# Side-chain swaps in a minibinder against a cytokinin riboside 5'-monophosphate phosphoribohydrolase

The surface covered by the binder is made of two helical stretches and an adjoining loop, where a tryptophan, a leucine and small side chains lie among histidines and a glutamate. It belongs to a cytokinin riboside 5'-monophosphate phosphoribohydrolase from unclassified Alphaproteobacteria. The binder is a helical miniprotein of 73 residues that meets this surface with its second and third helices. All structures and changes in binding described here are computed, not measured.

Target sequence: MTAYRTAVQARAHNGQEAPFSVCVFCGSRTGVRPLYSTLATALGHRLAAARIRLVYGGGSIGLMGVLARAALERGGTVTGVIPRFLEKMEVAQTGLSELVRVTSMHERKAHMASLANAFVALPGGTGTLDELIETTTWAQLGLHDKPIFLLGPADYWRPLRALIDHMVAEGFAARDTASLMRHPDGLDALMPALEALRGTSATASGTTRLS

Starting binder sequence: SAAEELRRRQREFLEELERDKREYPVRDPKDQGDVEEARAAAMSGGPSTVAFAVLMRRKLFARIAAERAREQQ

The predicted pose of the binder on its target:
């Protein structure tokens, strides 16, 4: 065995394969309606129960903290990705399974996206929208084919959909741009979609077939 | 400047990609397509897109290296 093969094996993550992971975009505030925190809590509980690794921004404030603590309290695996310059401002969450420190928001977005099999956006501010839109842009460019889900009440997301429809009407976006963001009817619709994706990924990557 | 830094990162991406392709020739047509999409996006995108393309390249070639190692067993 060459030194290269040994080095590659030594750099592989411990364990057999990366866990099925969902990246959640959420903000540093909890919003004005109690339902936002309730939703983040329920999502954290459901991801942990399904043994889906949560990938998120690594902060302990706002919906970030609500989500991460909910997953951890149910024994979930949680990976945070946080730029060093934001560790104090977002108060890096303690007790995570892993906290990846990066040097910029560019690296944060890239790293979160590379770890995930799917994306979920909770209601949030401009930082949440930045992450959601960048990930959507990468799908348009063909850089990934991972599904993107909006979670939360229809009235929260309606202004975003209206803006995208306006971009299409004005000729700045392709007619099907809005379809890149799926909006399941709550967690009871989201979780089966994630499980179906996990099943397809496991079958596609099956141990006996190379394409 | 920010523009100079972006161009430097794009150059580094291309250099690393060519090195990886020499060591691990990409045989699968789907993987060839993924490499070309990553390259095109990195050369036309901003700093976040270049960062994402770097990670995609690393994951792709780590998988190819692992597959080649299994074929040797």

Each step makes one swap in the binder and compares the result with the parent, meaning the best design up to that point.

## 1. Glu23Trp

Carrying Glu23Trp, the binder is predicted to be impaired in binding relative to the parent. Binder Glu23 lies in helix 1 and has no persistent contact with the target, and the tryptophan variant cannot be placed on the target with confidence. The contacts do not explain the loss. The starting design remains the parent.

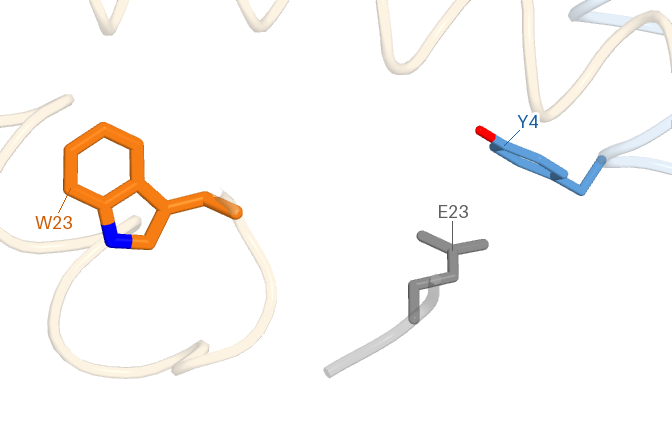
Glu23Trp is overlaid on the parent's pose near target Tyr4, with the old side chain in gray, the new one in orange and the target residue in blue. Here and below, any dashes link polar atoms that lie close in one sampled model; the description keeps to bonds found in a majority of the models.

## 2. Asp34Tyr

Against the parent, the Asp34Tyr variant wins on predicted affinity by a wide margin. The aspartate, in helix 2, makes no lasting contact. The tyrosine hydrogen-bonds to the backbone of target Leu143 and rests against Leu143, Arg209 and Leu210. Elsewhere, binder Met56 gains contact with target Leu210, while binder Glu37 loses its packing against target Gly142.

The gain probably comes from reach and mixed chemistry: the ring covers nonpolar surface that a short carboxylate cannot, and the hydroxyl offers a partner for exposed backbone. Tyr34 is carried forward.

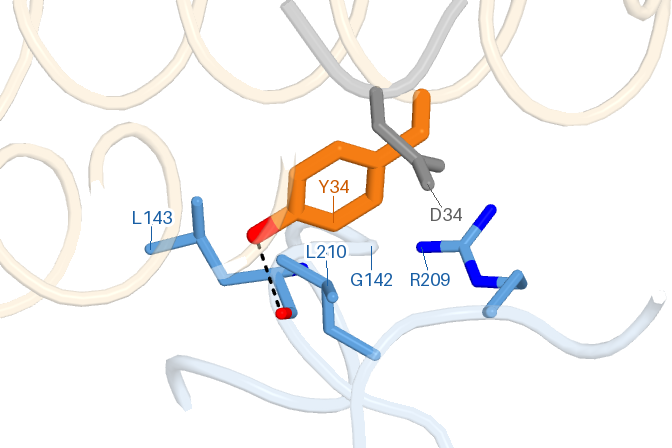
Asp34Tyr is shown with target Gly142, Leu143, Arg209 and Leu210.

## 3. Glu23Asp

Following Glu23Asp, modelled binding to the target is sharply reduced. The swap keeps the charge and shortens the helix 1 side chain by one methylene, yet no reliable complex emerges. Since the glutamate has no stable target partner in this parent, the contacts again offer no explanation. Both aspartate and tryptophan favor helices less than glutamate does, so an effect on the binder's own fold is possible. Glu23 stays.

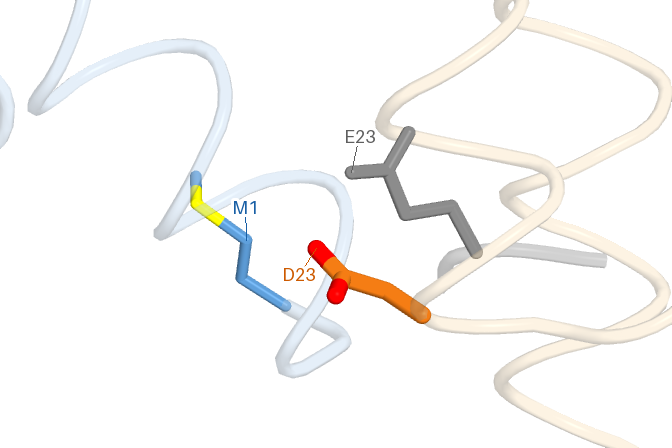
Glu23Asp is shown with target Met1.

## 4. Lys59Ile

Lys59Ile is predicted to leave the design a much poorer binder than the parent. From helix 3, the lysine hydrogen-bonds to the backbone of target Ser114 and Ser211 and also lies against Ser114. With isoleucine, the binding geometry is uncertain.

A short, branched hydrocarbon cannot donate these hydrogen bonds, which is the likely cause of the loss. The swap also removes a positive charge close to target Lys146, but any relief from repulsion appears too small to compensate. Lys59 is retained.

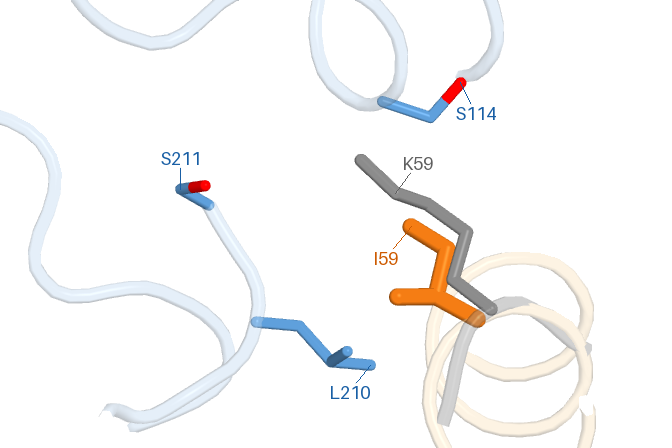
Lys59Ile is overlaid on the parent's pose beside target Ser114, Leu210 and Ser211.

## 5. Ala51Leu

For Ala51Leu, the computed binding verdict is strongly unfavorable. The alanine, in helix 3, only grazes target His106 and Ala110, and the leucine variant has no well-defined position on the target. Light contact need not mean that there is a cavity to fill. Leucine may crowd the facing target helix and keep the neighboring binder residues from seating. The parent is unchanged.

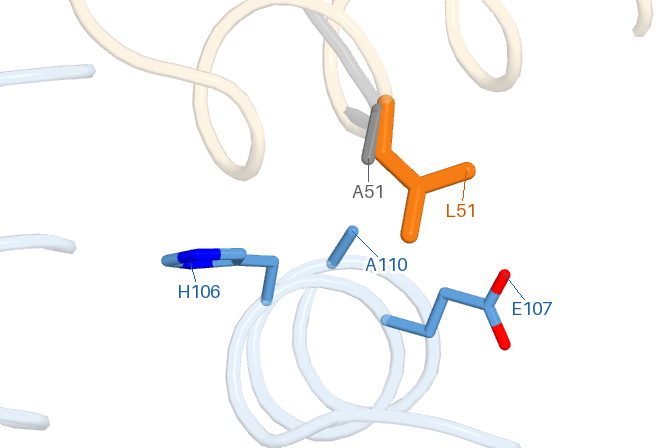
Ala51Leu is overlaid on the parent's pose beside target His106, Glu107 and Ala110.

## 6. Thr49Trp

Given Thr49Trp, the binder is expected to bind the target far worse than the parent does. Binder Thr49, early in helix 3, both hydrogen-bonds to target Trp138 and packs against it. The variant yields no trustworthy bound structure. Replacing threonine with tryptophan removes the hydroxyl and sets one bulky indole against another, so a lost hydrogen bond and crowding are both plausible causes. Thr49 is kept.

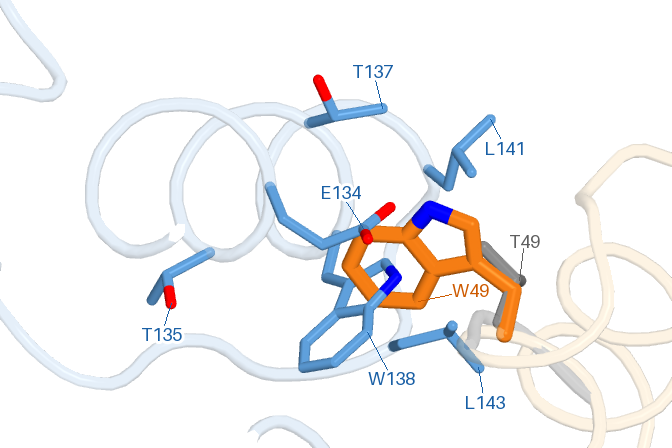
Thr49Trp is overlaid on the parent's pose among target residues including Glu134, Trp138, Leu141 and Leu143.

## 7. Phe52Pro

Carrying Phe52Pro, the binder is severely impaired in predicted binding relative to the parent. The phenylalanine projects from helix 3 into the middle of the site, against target Ala110, Ala113, Ser114, Trp138, Leu143 and His144. How the proline variant would sit is unresolved.

Proline removes a ring that bridges both target helices and the loop, and it lacks the backbone NH needed for regular helical hydrogen bonding. Either effect could account for the result, and this swap does not separate them. It is not adopted.

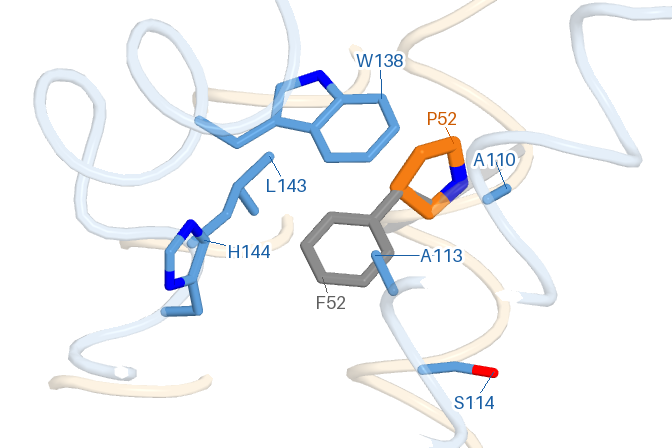
Phe52Pro is overlaid on the parent's pose with target Ala110, Ala113, Ser114, Trp138, Leu143 and His144.

## 8. Glu37Arg

Against the parent, the Glu37Arg variant wins on computed affinity. In the parent, this helix 2 glutamate forms a salt bridge with target Arg209. The arginine gives that up and hydrogen-bonds to the backbone of target Gly142. Binder Arg57 also gains a hydrogen bond to target Tyr4, while binder Met56 loses contact with target Leu210.

A long hydrogen-bond donor appears to suit the loop backbone well enough to outweigh the salt bridge, a kind of interaction that often contributes little when exposed to water. Arg37 joins Tyr34 in the parent.

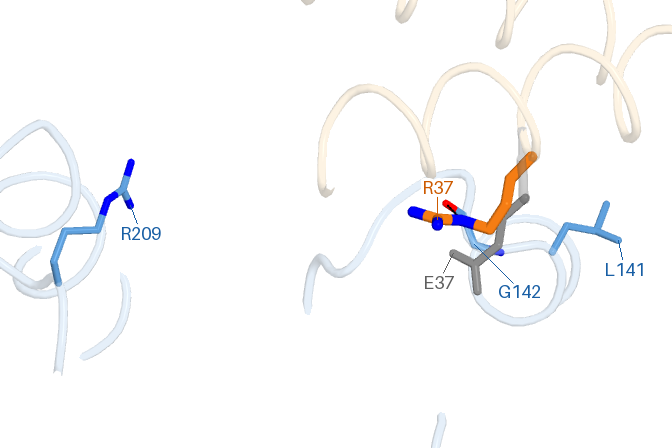
Glu37Arg is shown with target Leu141, Gly142 and Arg209.

## 9. Thr49Leu

Following Thr49Leu, predicted binding is greatly reduced from that of the parent. Leucine preserves the packing against target Trp138 and adds contact with Leu143, but the hydrogen bond to Trp138 disappears. The extra nonpolar contact does not seem to repay that loss. Taken with the tryptophan variant, this suggests that position 49 needs a small side chain that can hydrogen-bond, although size and polarity change together in both swaps. The threonine stays.

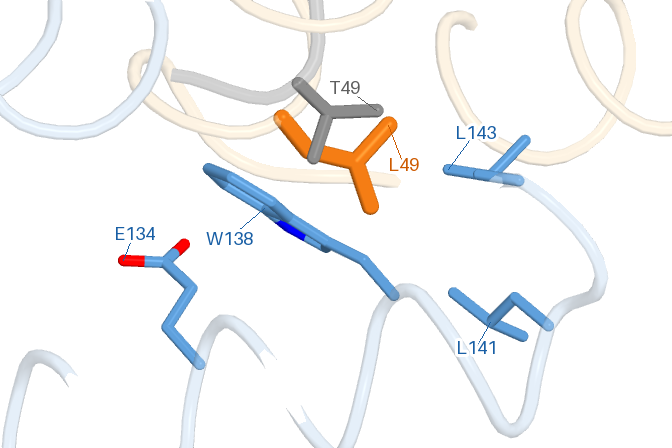
Thr49Leu is shown with target Glu134, Trp138, Leu141 and Leu143.

## 10. Arg58Lys

Arg58Lys is predicted to leave binding about the same as in the parent. Neither side chain at this helix 3 position engages the target consistently, and both are long and positively charged, which probably explains the tolerance. A salt bridge between binder Glu23 and target Arg5, present in the current parent, is lost without evident cost. With no advantage to lysine, the parent keeps Arg58.

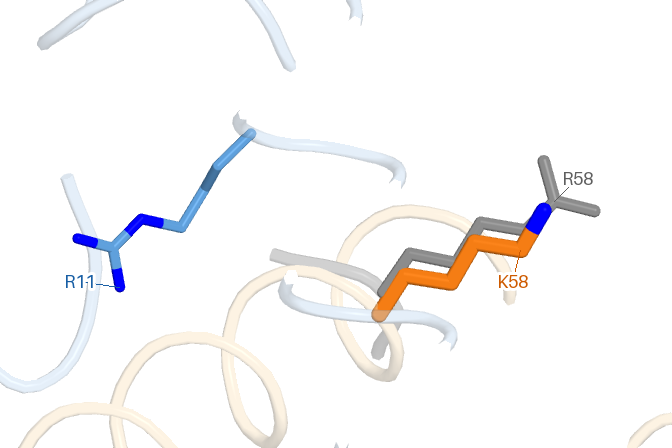
Arg58Lys is shown with target Arg11.

## 11. Arg37Pro

For Arg37Pro, the predicted effect on binding is highly unfavorable. The arginine's hydrogen bond to the backbone of target Gly142 is lost, and proline merely brushes Leu141 and Gly142. The bond from binder Arg57 to target Tyr4 goes as well. Proline has no donor to offer the loop and may also distort helix 2, which holds binder Tyr34 in place. Arg37 remains.

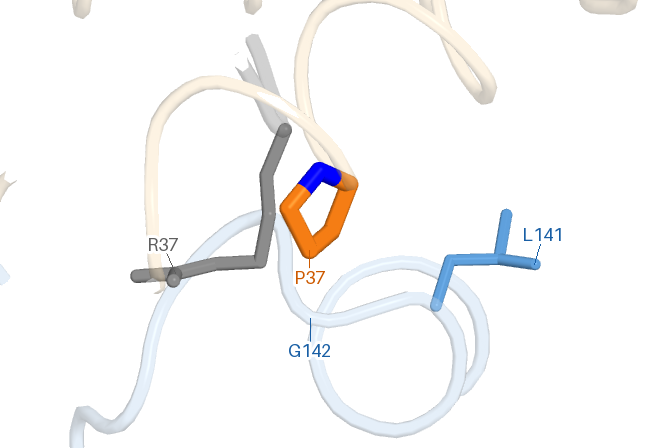
Arg37Pro is shown with target Leu141 and Gly142.

## 12. Ala38Arg

Given Ala38Arg, the binder is expected to bind much more weakly than the parent. The alanine, in helix 2, makes only glancing contact with target Leu143, and no dependable placement is found for the arginine variant. Although arginine suits the adjacent position, here it would probably press a long, charged group against the target loop and its nonpolar leucine. The swap is set aside.

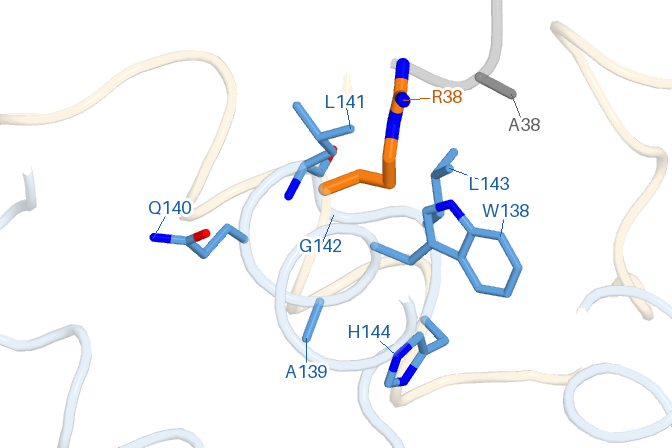
Ala38Arg is overlaid on the parent's pose beside target Trp138 through His144.

## 13. Tyr34Thr

Carrying Tyr34Thr, the binder is impaired in modelled binding compared with the parent. The tyrosine packs against target Leu143 and hydrogen-bonds to its backbone, whereas threonine holds no steady contact. Binder Arg37 and Met56 pick up packing against target Gly142 and Leu143, respectively, and binder Arg57 loses its bond to target Tyr4. Like the original aspartate, threonine seems too short to reach the loop, even though it has a hydroxyl. Tyr34 is retained.

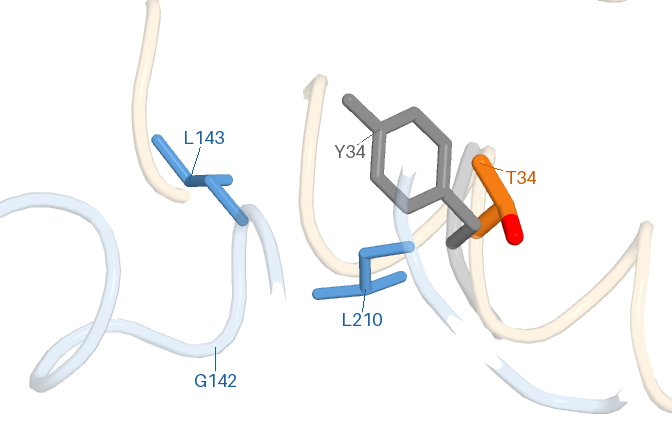
Tyr34Thr is shown with target Gly142, Leu143 and Leu210.

## 14. Phe52Gln

Against the parent, the Phe52Gln variant loses heavily on predicted affinity. The swap removes the ring from the pocket formed by target Ala110, Ala113, Ser114, Trp138, Leu143 and His144, and the complex can no longer be modelled with confidence. Unlike proline, glutamine is well suited to a helix. The two losses together therefore point to the large, nonpolar ring as the feature that matters. Phe52 stays.

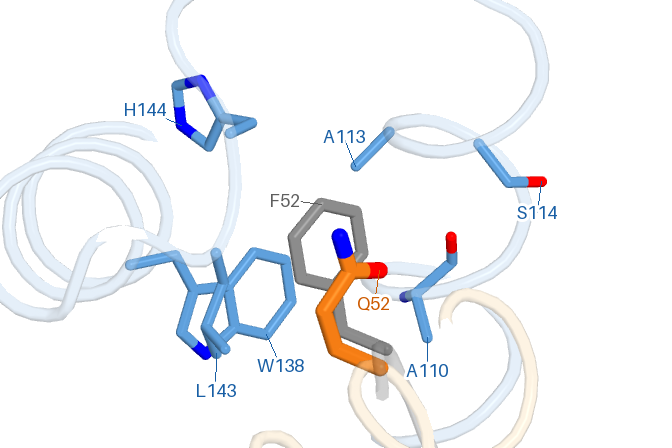
Phe52Gln is shown with target Ala110, Ala113, Ser114, Trp138, Leu143 and His144.

## 15. Ala41Trp

Following Ala41Trp, computed binding falls far below that of the parent. The alanine, in helix 2, sits against target Leu143. Tryptophan keeps that contact, packs against target Leu141 and hydrogen-bonds to its backbone. Binder Met56 regains target Leu210, while binder Arg57 loses its bond to target Tyr4.

These contacts, mostly gains, do not explain so large a loss. One possibility is that the indole fits only by straining the approach of helix 2. Ala41 is kept.

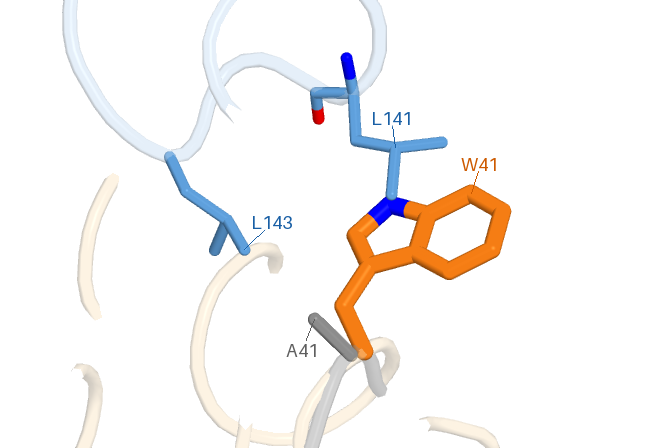
Ala41Trp is shown with target Leu141 and Leu143.

## 16. Ala53Val

Ala53Val is predicted to make the design a better binder than the parent. The alanine, in helix 3, has no sustained target contact, whereas valine reaches target Leu143. Binder Arg37 also adds packing against target Gly142. The two extra methyl groups probably fill a small nonpolar gap beside the leucine without displacing their neighbors. Val53 is carried forward.

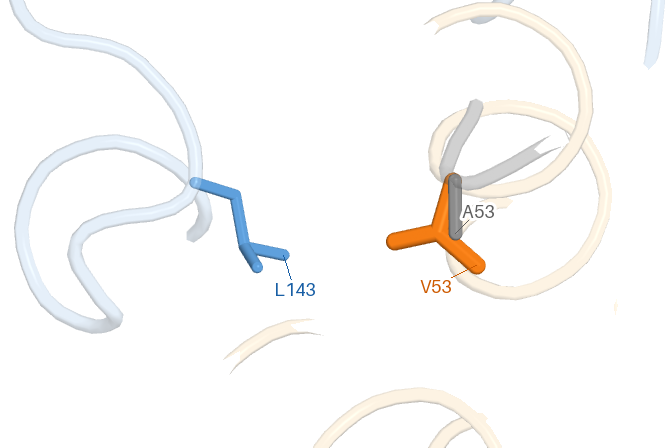
Ala53Val is shown with target Leu143.

## The resulting design

The best design combines Asp34Tyr + Glu37Arg + Ala53Val. It is predicted to bind far better than the starting design, and its interface is modelled with confidence.

Final binder sequence: SAAEELRRRQREFLEELERDKREYPVRDPKDQGYVERARAAAMSGGPSTVAFVVLMRRKLFARIAAERAREQQ

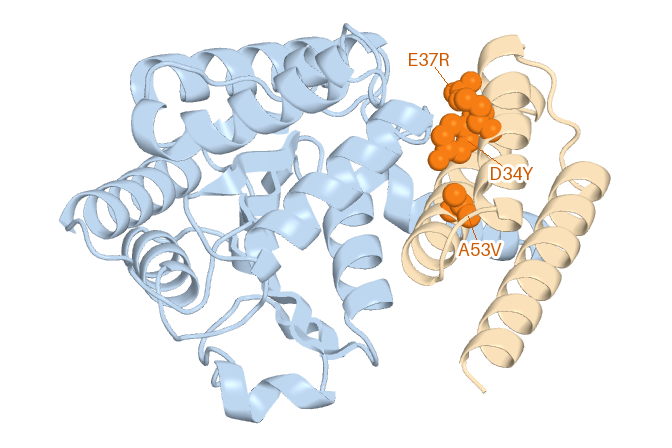
The whole final complex is shown with the target in pale blue, the binder in pale orange and the side chains from Asp34Tyr + Glu37Arg + Ala53Val as orange spheres.

## What this target wants from a binder

The predictions favor an interface anchored by binder helix 3. It calls for an aromatic ring at position 52 in the pocket beside target Trp138 and Leu143, a small hydrogen-bonding residue at 49 facing Trp138, and a long donor such as lysine at 59 for the backbone of target Ser114 and Ser211. Binder Pro47, Ser48, Leu55 and Met56 extend this face in the model, although no swap tests them.

The predicted gains all involve the target loop at Gly142 and Leu143. Tyrosine at binder position 34 and arginine at 37 reach its backbone with hydrogen bonds, and valine at 53 adds modest nonpolar bulk against the leucine.

The predictions disfavor large replacements for binder Ala38, Ala41 and Ala51, which already lie close to the target, as well as proline at 37 or 52, short side chains at 34, and nonpolar replacements at 49 or 59. They also favor keeping binder Glu23, for reasons the contacts leave unclear.